# Minibinder mutations at the interface with a Bacillota toxin

The target is the toxin component of a toxin-antitoxin system from Bacillota.

Target sequence: MLTDLFLAQLKQWAAEDPEITALLVVGSYARGTNKADSDLDLVILTSRKADMVKGPSFVARFGDVERQQTEEYGACTSVRAWYRDGREIEFGLVEPSWASVPLDSGTHRVLSDGYLVLADKEGLFTDLKL

Starting minibinder sequence: NEEEAEREAAEELKRVYLELSPIDEEAREFADRVMTEAIEALRGKSPAERRRILREKAAEMREFERRRRARRQ

Modelled complex:
């Protein structure tokens, strides 16, 4: 389960990093359909995507990383981390333009499937119509 | 009851974390480490054990803050 402790840590991370524009929870955790073994899916809107992908040290902030893997999915670069405590977290890194209106079909589908806003410094999601 | 006591301990830890983490980089790194340790330690624990762990972690953060103030920055 996504705990209030971990949410506080994620929100503080987003607040502290000036290059993070917004932070979302997506997938089963956002819908409330997650199970005990579900991965946590995050979307990070960042102007430093390339740097974060190249040096993904931010994953260590959240625990002891047992394994990590980077994969490309179009506009999104996924940094997936498996922690020693059994958590699996996908950090989906995108440029802020990922949420530019009009939304491309990929972004629209992800957001329509359910999302939760943890941080939104520019109000990108405040009045977003899907 | 045990669930309410655990919730109160979790809120206290969150409160101390939010007070400590914004101070500077040293405080942030310490607060994040303690928070990550708490999250890991709580897995699979009873409400009574979770309350104890949460209180211990909050105390660790308060002790760090006390020692940091004593060093005079």
């Amino acid at each position: 389960m996504l705990t209030d402790l971990f949410l506080a840590q994620l929100k503080q991370w987003a607040a502290e990093d000036p290059e993070i524009t917004a932070l979302l929870v997506v997938g089963s955790y956002a819908r409330g359909t997650n199970k005990a073994d579900s991965d946590l899916d995050l979307v990070i809107l960042t102007s430093r995507k390339a740097d974060m992908v190249k040096g993904p040290s931010f994953v260590a902030r959240f625990g002891d990383v047992e394994r990590q893997q980077t994969e490309e999915y179009g506009a999104c670069t996924s940094v997936r981390a498996w922690y020693r405590d059994g958590r699996e977290i996908e950090f989906g890194l995108v440029e802020p333009s990922w949420a530019s209106v009009p939304l491309d079909s990929g972004t629209h589908r992800v957001l329509s499937d359910g999302y939760l806003v943890l941080a939104d410094k520019e109000g990108l999601f405040t009045d977003l119509k899907l | 009851n045990e669930e309410e006591a655990e919730r109160e301990a979790a809120e206290e830890l969150k409160r101390v974390y939010l007070e400590l983490s914004p101070i500077d980089e040293e405080a942030r790194e310490f607060a994040d480490r303690v928070m990550t340790e708490a999250i890991e330690a709580l897995r699979g624990k009873s409400p009574a054990e979770r309350r104890r762990i949460l209180r211990e972690k909050a105390a660790e953060m308060r002790e760090f803050e006390r020692r940091r103030r004593a060093r005079r920055q």

Every structure and every effect on binding described here comes from computation rather than experiment.

## The binder's first two helices

The first mutation, I39M, replaces an isoleucine in binder helix 2 that rests against target Leu5 and Phe6. Predicted binding is greatly diminished, and the starting design remains the parent sequence. The mutant has no reliable placement on the target, so contacts cannot explain the loss.

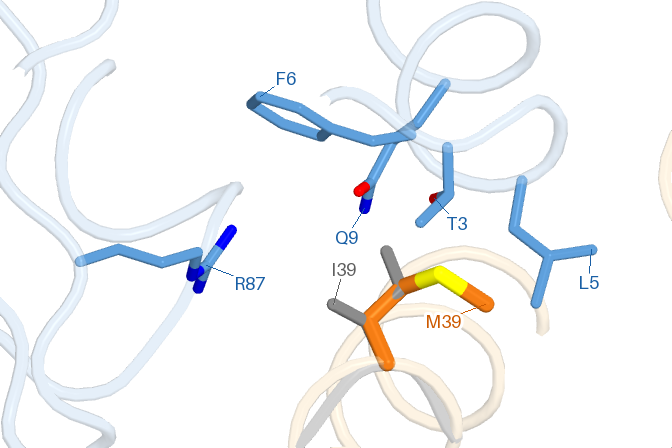
I39M in the parent's pose near target Leu5 and Phe6, with the old side chain gray, the new one orange and target residues blue. Only one of the repeated predictions is pictured each time, with dashes for its possible hydrogen bonds; the text follows the consensus of the predictions, so the two can differ.

A10Q enlarges a helix 1 alanine that only grazes target Leu5. With it in place, modelled binding is much weaker than for the parent sequence, and the mutation is dropped. No dependable complex emerges; possibly the longer, polar glutamine is hard to accommodate beside the target helix.

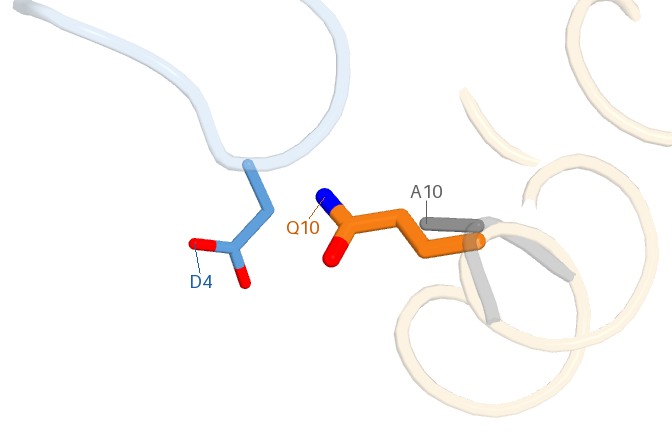
A10Q overlaid on the parent's pose, beside target Asp4.

In helix 2, T36E replaces a threonine that hydrogen-bonds to target Gln9 and lies against Phe62. Affinity is expected to decrease, so threonine stays. Binder Glu36 still meets target Phe62 and bonds to the Gly63 backbone, but it loses the bond to Gln9, which may account for the decline.

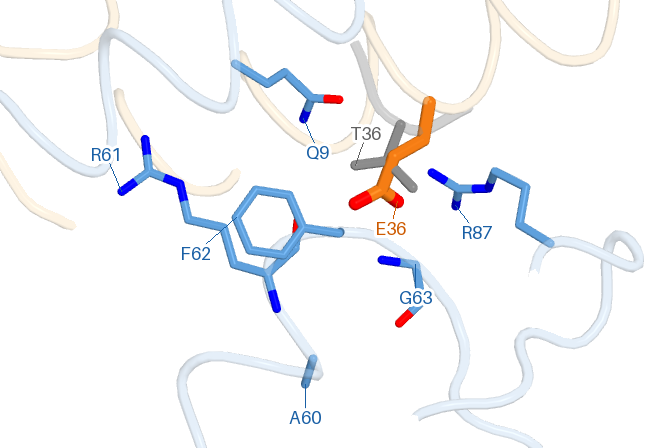
T36E with target Gln9, Phe62 and Gly63.

The next mutant combines L18R, D32E and E40Q. Binder Leu18 brushes target Gln12, binder Asp32 makes a backbone hydrogen bond with target Gln9 and a salt bridge with Arg61, and binder Glu40 touches target Asp85. These mutations severely undermine the predicted interaction, and none is kept. The binding mode becomes uncertain, and no single change can be blamed.

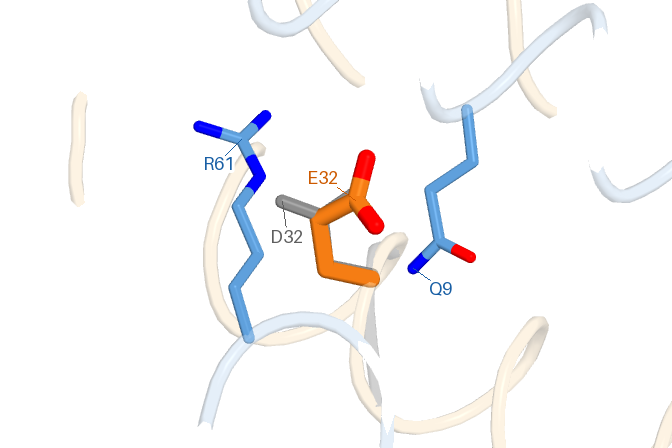
D32E superimposed on the parent's pose, with target Gln9 and Arg61.

T36N puts an amide in place of the binder threonine that contacts target Gln9 and Phe62. Per the model, it probably enhances recognition by a wide margin, and this mutant becomes the parent sequence. Binder Asn36 preserves both contacts, touches target Gly63 and adds a hydrogen bond to the backbone of target Arg61. The likely advantage is that its short amide bridges Gln9 and the target backbone, whereas glutamate trades one for the other.

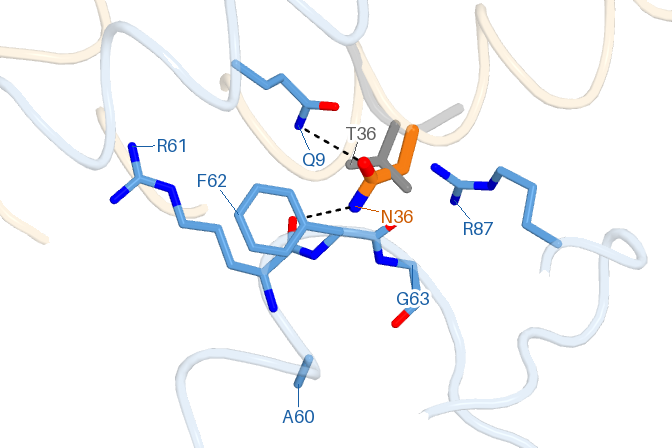
T36N among target Gln9, Arg61, Phe62 and Gly63.

## Helix 3 and the hydrophobic patch

R51T changes a helix 3 arginine that has no persistent contact with the target. Computed binding is essentially unaffected, and the parent sequence is retained. Binder Thr51 makes no lasting contact either, which presumably explains the indifference.

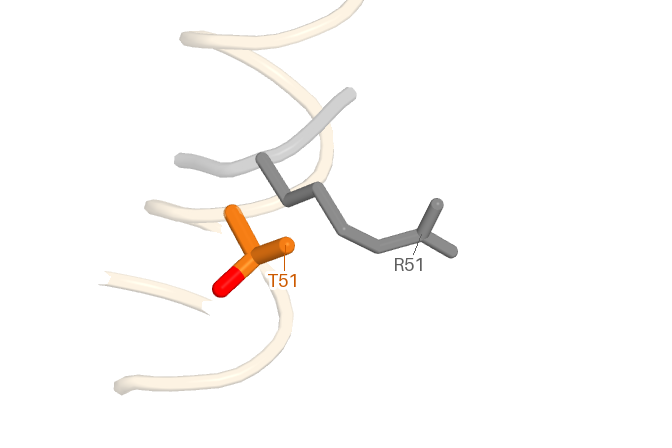
R51T, with no target residue near enough to be drawn.

L18E, I39M and E40A are introduced together. In the parent sequence, binder Leu18 lies against target Gln12, binder Ile39 against target Leu5 and Phe6, and binder Glu40 against target Asp85. With all three in place, predicted binding is stronger, and they are carried forward.

Binder Met39 reaches target Leu2 as well as Leu5 and Phe6, while binder Glu18 and Ala40 only skim target Ala8 and Asp85, respectively. Binder Tyr17 gains contact with target Ala8, and binder Ser21 and Pro22 with target Gln12. Broader hydrophobic coverage may help, but no one mutation can take the credit. Since I39M alone fares very poorly in the starting design, its effect appears to depend on the surrounding sequence.

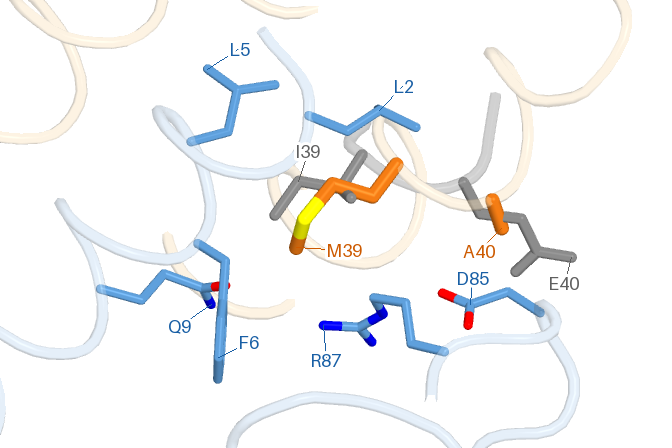
I39M and E40A with target Leu2, Leu5, Phe6 and Asp85.

## The polar surface around target Gln9 and Arg61

Y17T, D32F and N36H alter three binder residues that converge on target Gln9. Binder Tyr17 covers target Ala8, Gln9 and Gln12, while binder Asp32 and Asn36 each hydrogen-bond to target Gln9 and engage Arg61. Affinity is predicted to fall sharply, and the set is discarded. The mutant cannot be positioned with confidence, plausibly because it removes both aromatic packing and a salt bridge, although the individual effects are not separable.

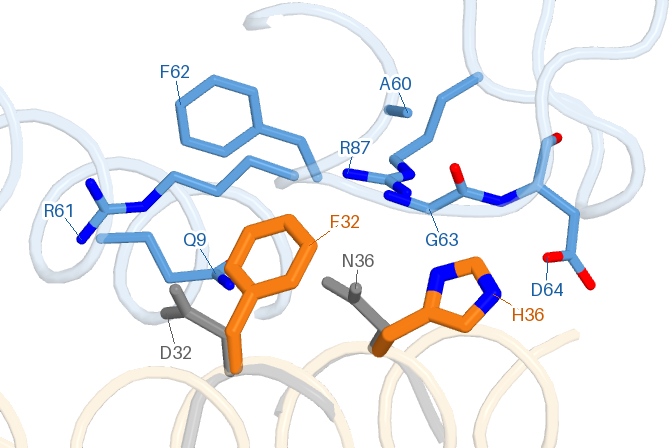
N36H and D32F in the parent's pose, near target Gln9, Arg61 and Phe62.

Another mutant carries S21H, D32E and A40N. Binder Ser21 touches target Gln12, binder Asp32 links target Gln9 and Arg61, and binder Ala40 scarcely reaches target Asp85. The mutations strongly undermine the modelled interaction and are not adopted.

Binder His21 nevertheless gains a hydrogen bond to target Gln12, binder Glu32 keeps the hydrogen bond and salt bridge, and binder Asn40 stays marginal. Packing is lost between binder Pro22 and target Gln12, and between binder Arg28 and target Arg61. The larger side chains may displace their neighbours, but the contacts do not fully explain so large a drop.

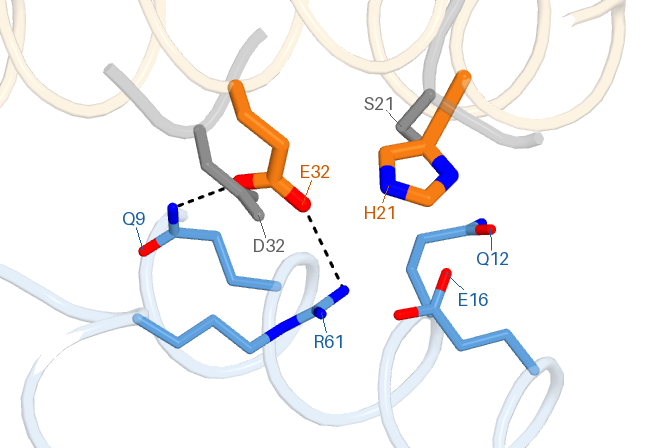
D32E and S21H with target Gln9, Gln12 and Arg61.

R28M removes a helix 2 arginine that forms a salt bridge with target Glu16 and lies against the like-charged Arg61. Per the model, recognition is probably much impaired, so arginine is kept. No well-defined complex is obtained. A nonpolar side chain may be ill suited to a position between two charged target residues.

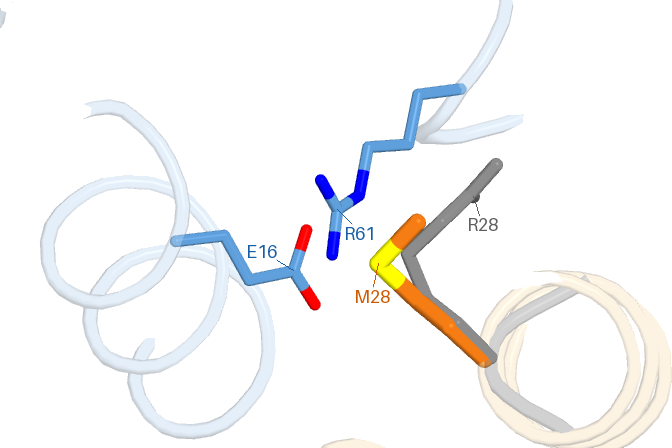
R28M overlaid on the parent's pose, with target Glu16 and Arg61.

Here N36E is examined, replacing the binder asparagine that connects target Gln9 to the Arg61 backbone. Predicted binding is greatly diminished, and the parent sequence stands. The mutant's placement is unreliable, but the result agrees with T36E. Glutamate is longer and cannot donate a hydrogen bond when charged, so it probably cannot reproduce the asparagine bridge.

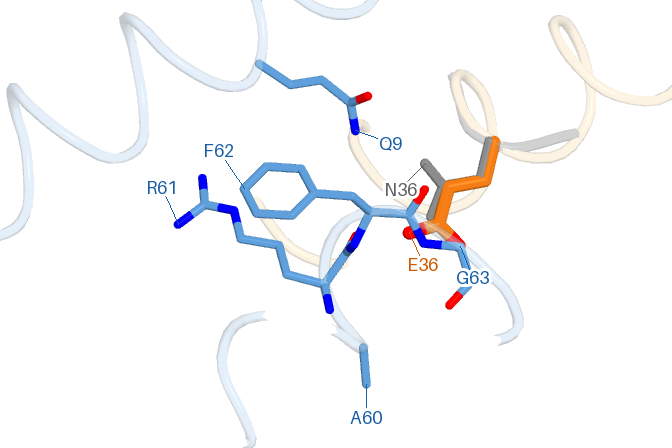
N36E in the parent's pose, with target Gln9, Arg61 and Gly63.

Y17M, D32E and R43H span both contacting helices and the following loop. Binder Tyr17 lies along target Ala8, Gln9 and Gln12, binder Asp32 pairs with target Gln9 and Arg61, and binder Arg43 hydrogen-bonds to the backbone of target Asp85. With these mutations, computed binding is far weaker than for the parent sequence, and all are rejected. Without a trustworthy arrangement of the complex, the cause cannot be assigned, although D32E recurs from two earlier unfavourable combinations.

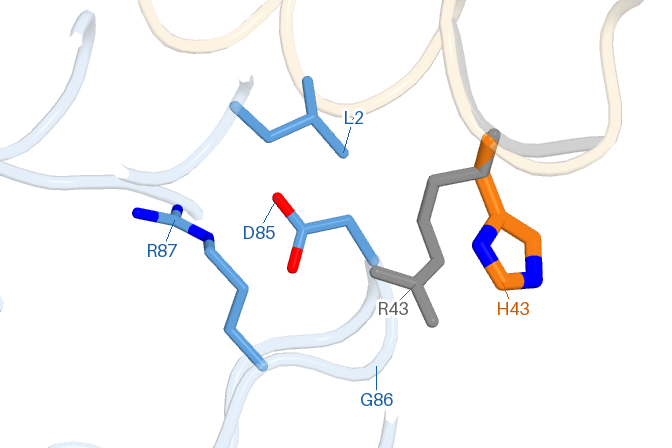
R43H superimposed on the parent's pose, near target Leu2, Asp85 and Arg87.

## Along the target helix from Asp4 to Glu16

Y17W enlarges the binder ring that sits over target Ala8, Gln9 and Gln12. Affinity is expected to decrease steeply, so tyrosine remains. Binder Trp17 touches the same residues, but binder Glu6 and Ala10 lose target Met1, and binder Leu13 loses target Leu5. The bulkier indole may lever the early part of helix 1 away from the target.

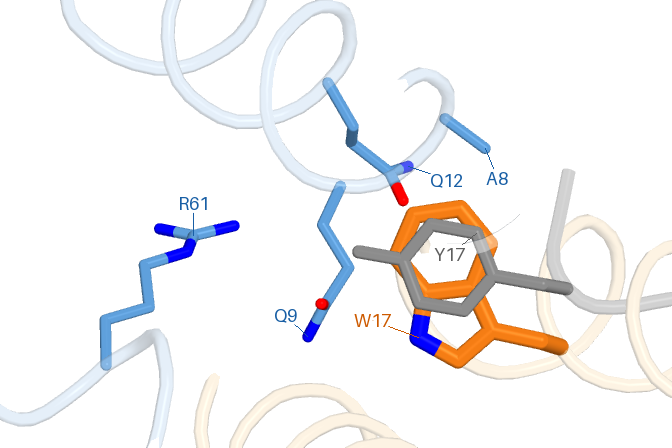
Y17W with target Ala8, Gln9 and Gln12.

K14I replaces a helix 1 lysine that, in the current parent sequence, makes only glancing contact with target Asp4, Leu5 and Ala8. The mutation reinforces the predicted interaction and joins the parent sequence. Binder Ile14 settles against all three residues. Its branched hydrocarbon probably suits the leucine and alanine better than a flexible lysine, whose initial salt bridge to target Asp4 is already absent by this stage.

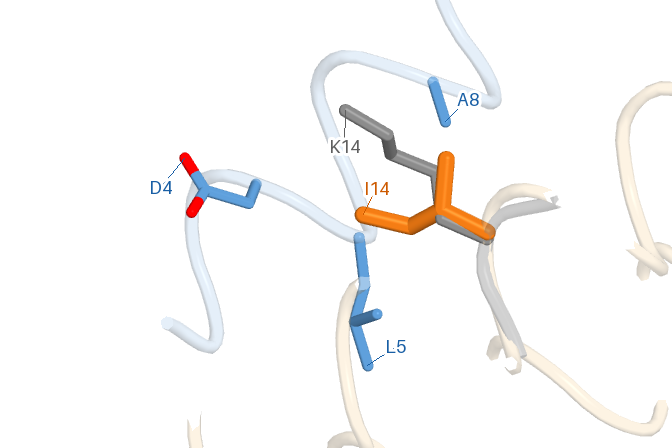
K14I with target Asp4, Leu5 and Ala8.

R28Q substitutes a neutral amide for the binder arginine that pairs with target Glu16 and abuts Arg61. Per the model, recognition is probably left intact, and the parent sequence is unchanged. Binder Gln28 still touches target Arg61 but has no salt bridge. Relief of charge repulsion may offset that loss, and comparison with R28M suggests that polarity matters more here than positive charge.

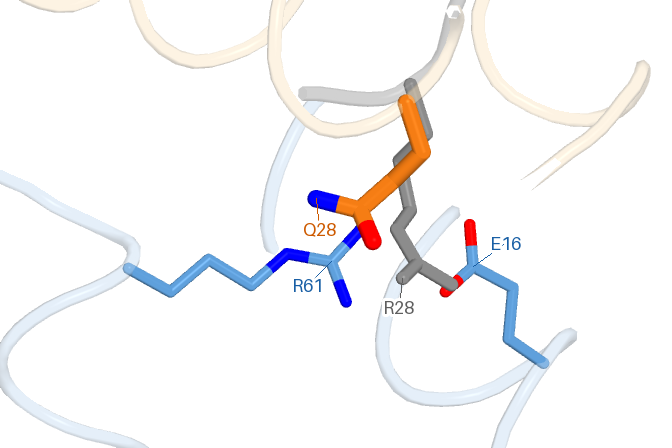
R28Q with target Glu16 and Arg61.

Y17L, M35E and L42I are examined together. Binder Tyr17 covers target Ala8, Gln9 and Gln12, binder Met35 meets target Leu5 and Gln9, and binder Leu42 meets target Leu2. Modelled binding is greatly diminished, and the mutant is set aside. The binder adopts a different pose, in which none of the new residues holds a consistent contact. A charge beside target Leu5 could be costly, but its effect is not isolated.

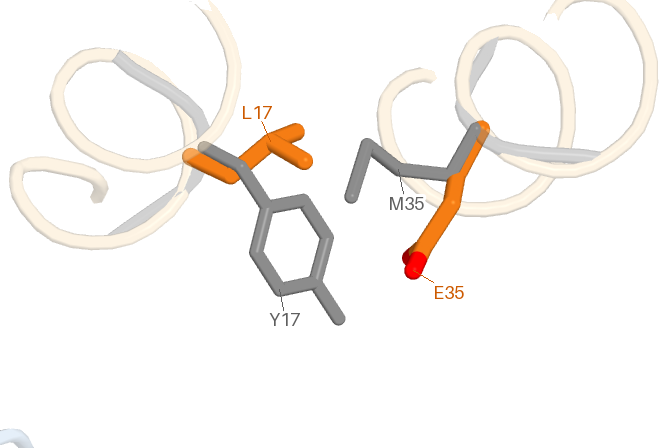
Y17L and M35E, with the parent binder laid onto the mutant's pose and no target residue near enough to be drawn.

## The interface as a whole

The best design carries K14I, L18E, T36N, I39M and E40A. It is predicted to bind far better than the starting design, through a confidently modelled interface.

Final sequence: NEEEAEREAAEELIRVYEELSPIDEEAREFADRVMNEAMAALRGKSPAERRRILREKAAEMREFERRRRARRQ

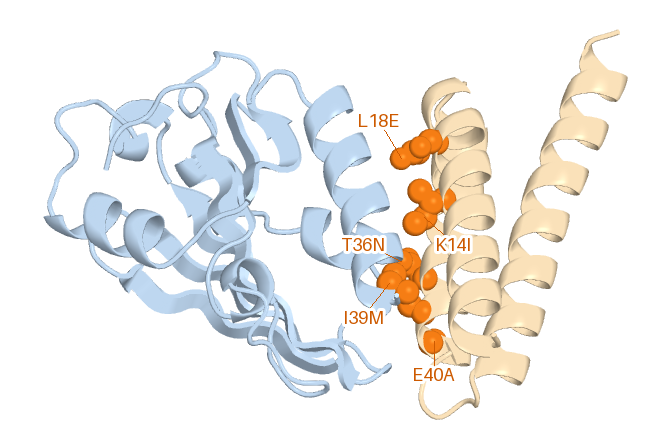
The final complex, with the target pale blue, the binder pale orange and side chains that differ from the start as orange spheres.

The predictions favor two binder helices that cover target Leu2, Leu5, Phe6 and Ala8 with nonpolar side chains, here binder Leu13, Ile14, Met35, Met39 and Leu42. Of these, only Ile14 shows a benefit in isolation, and Met39 appears to depend on context. Nearby, they favor alanine over glutamine at binder position 10 and tyrosine over tryptophan at position 17.

On the polar side, the clearest preference is for binder Asn36, whose short amide links target Gln9 to the Arg61 backbone. Binder position 28 accepts polar arginine or glutamine. Binder Asp32 pairs with target Arg61, and binder Arg43 bonds to the backbone of target Asp85, although both positions are varied only in combinations.

The predictions argue against glutamate at binder position 36, methionine at 28 and added bulk at 10 or 17. More tentatively, they disfavor lengthening binder Asp32, removing the ring at 17 or placing a charge at 35.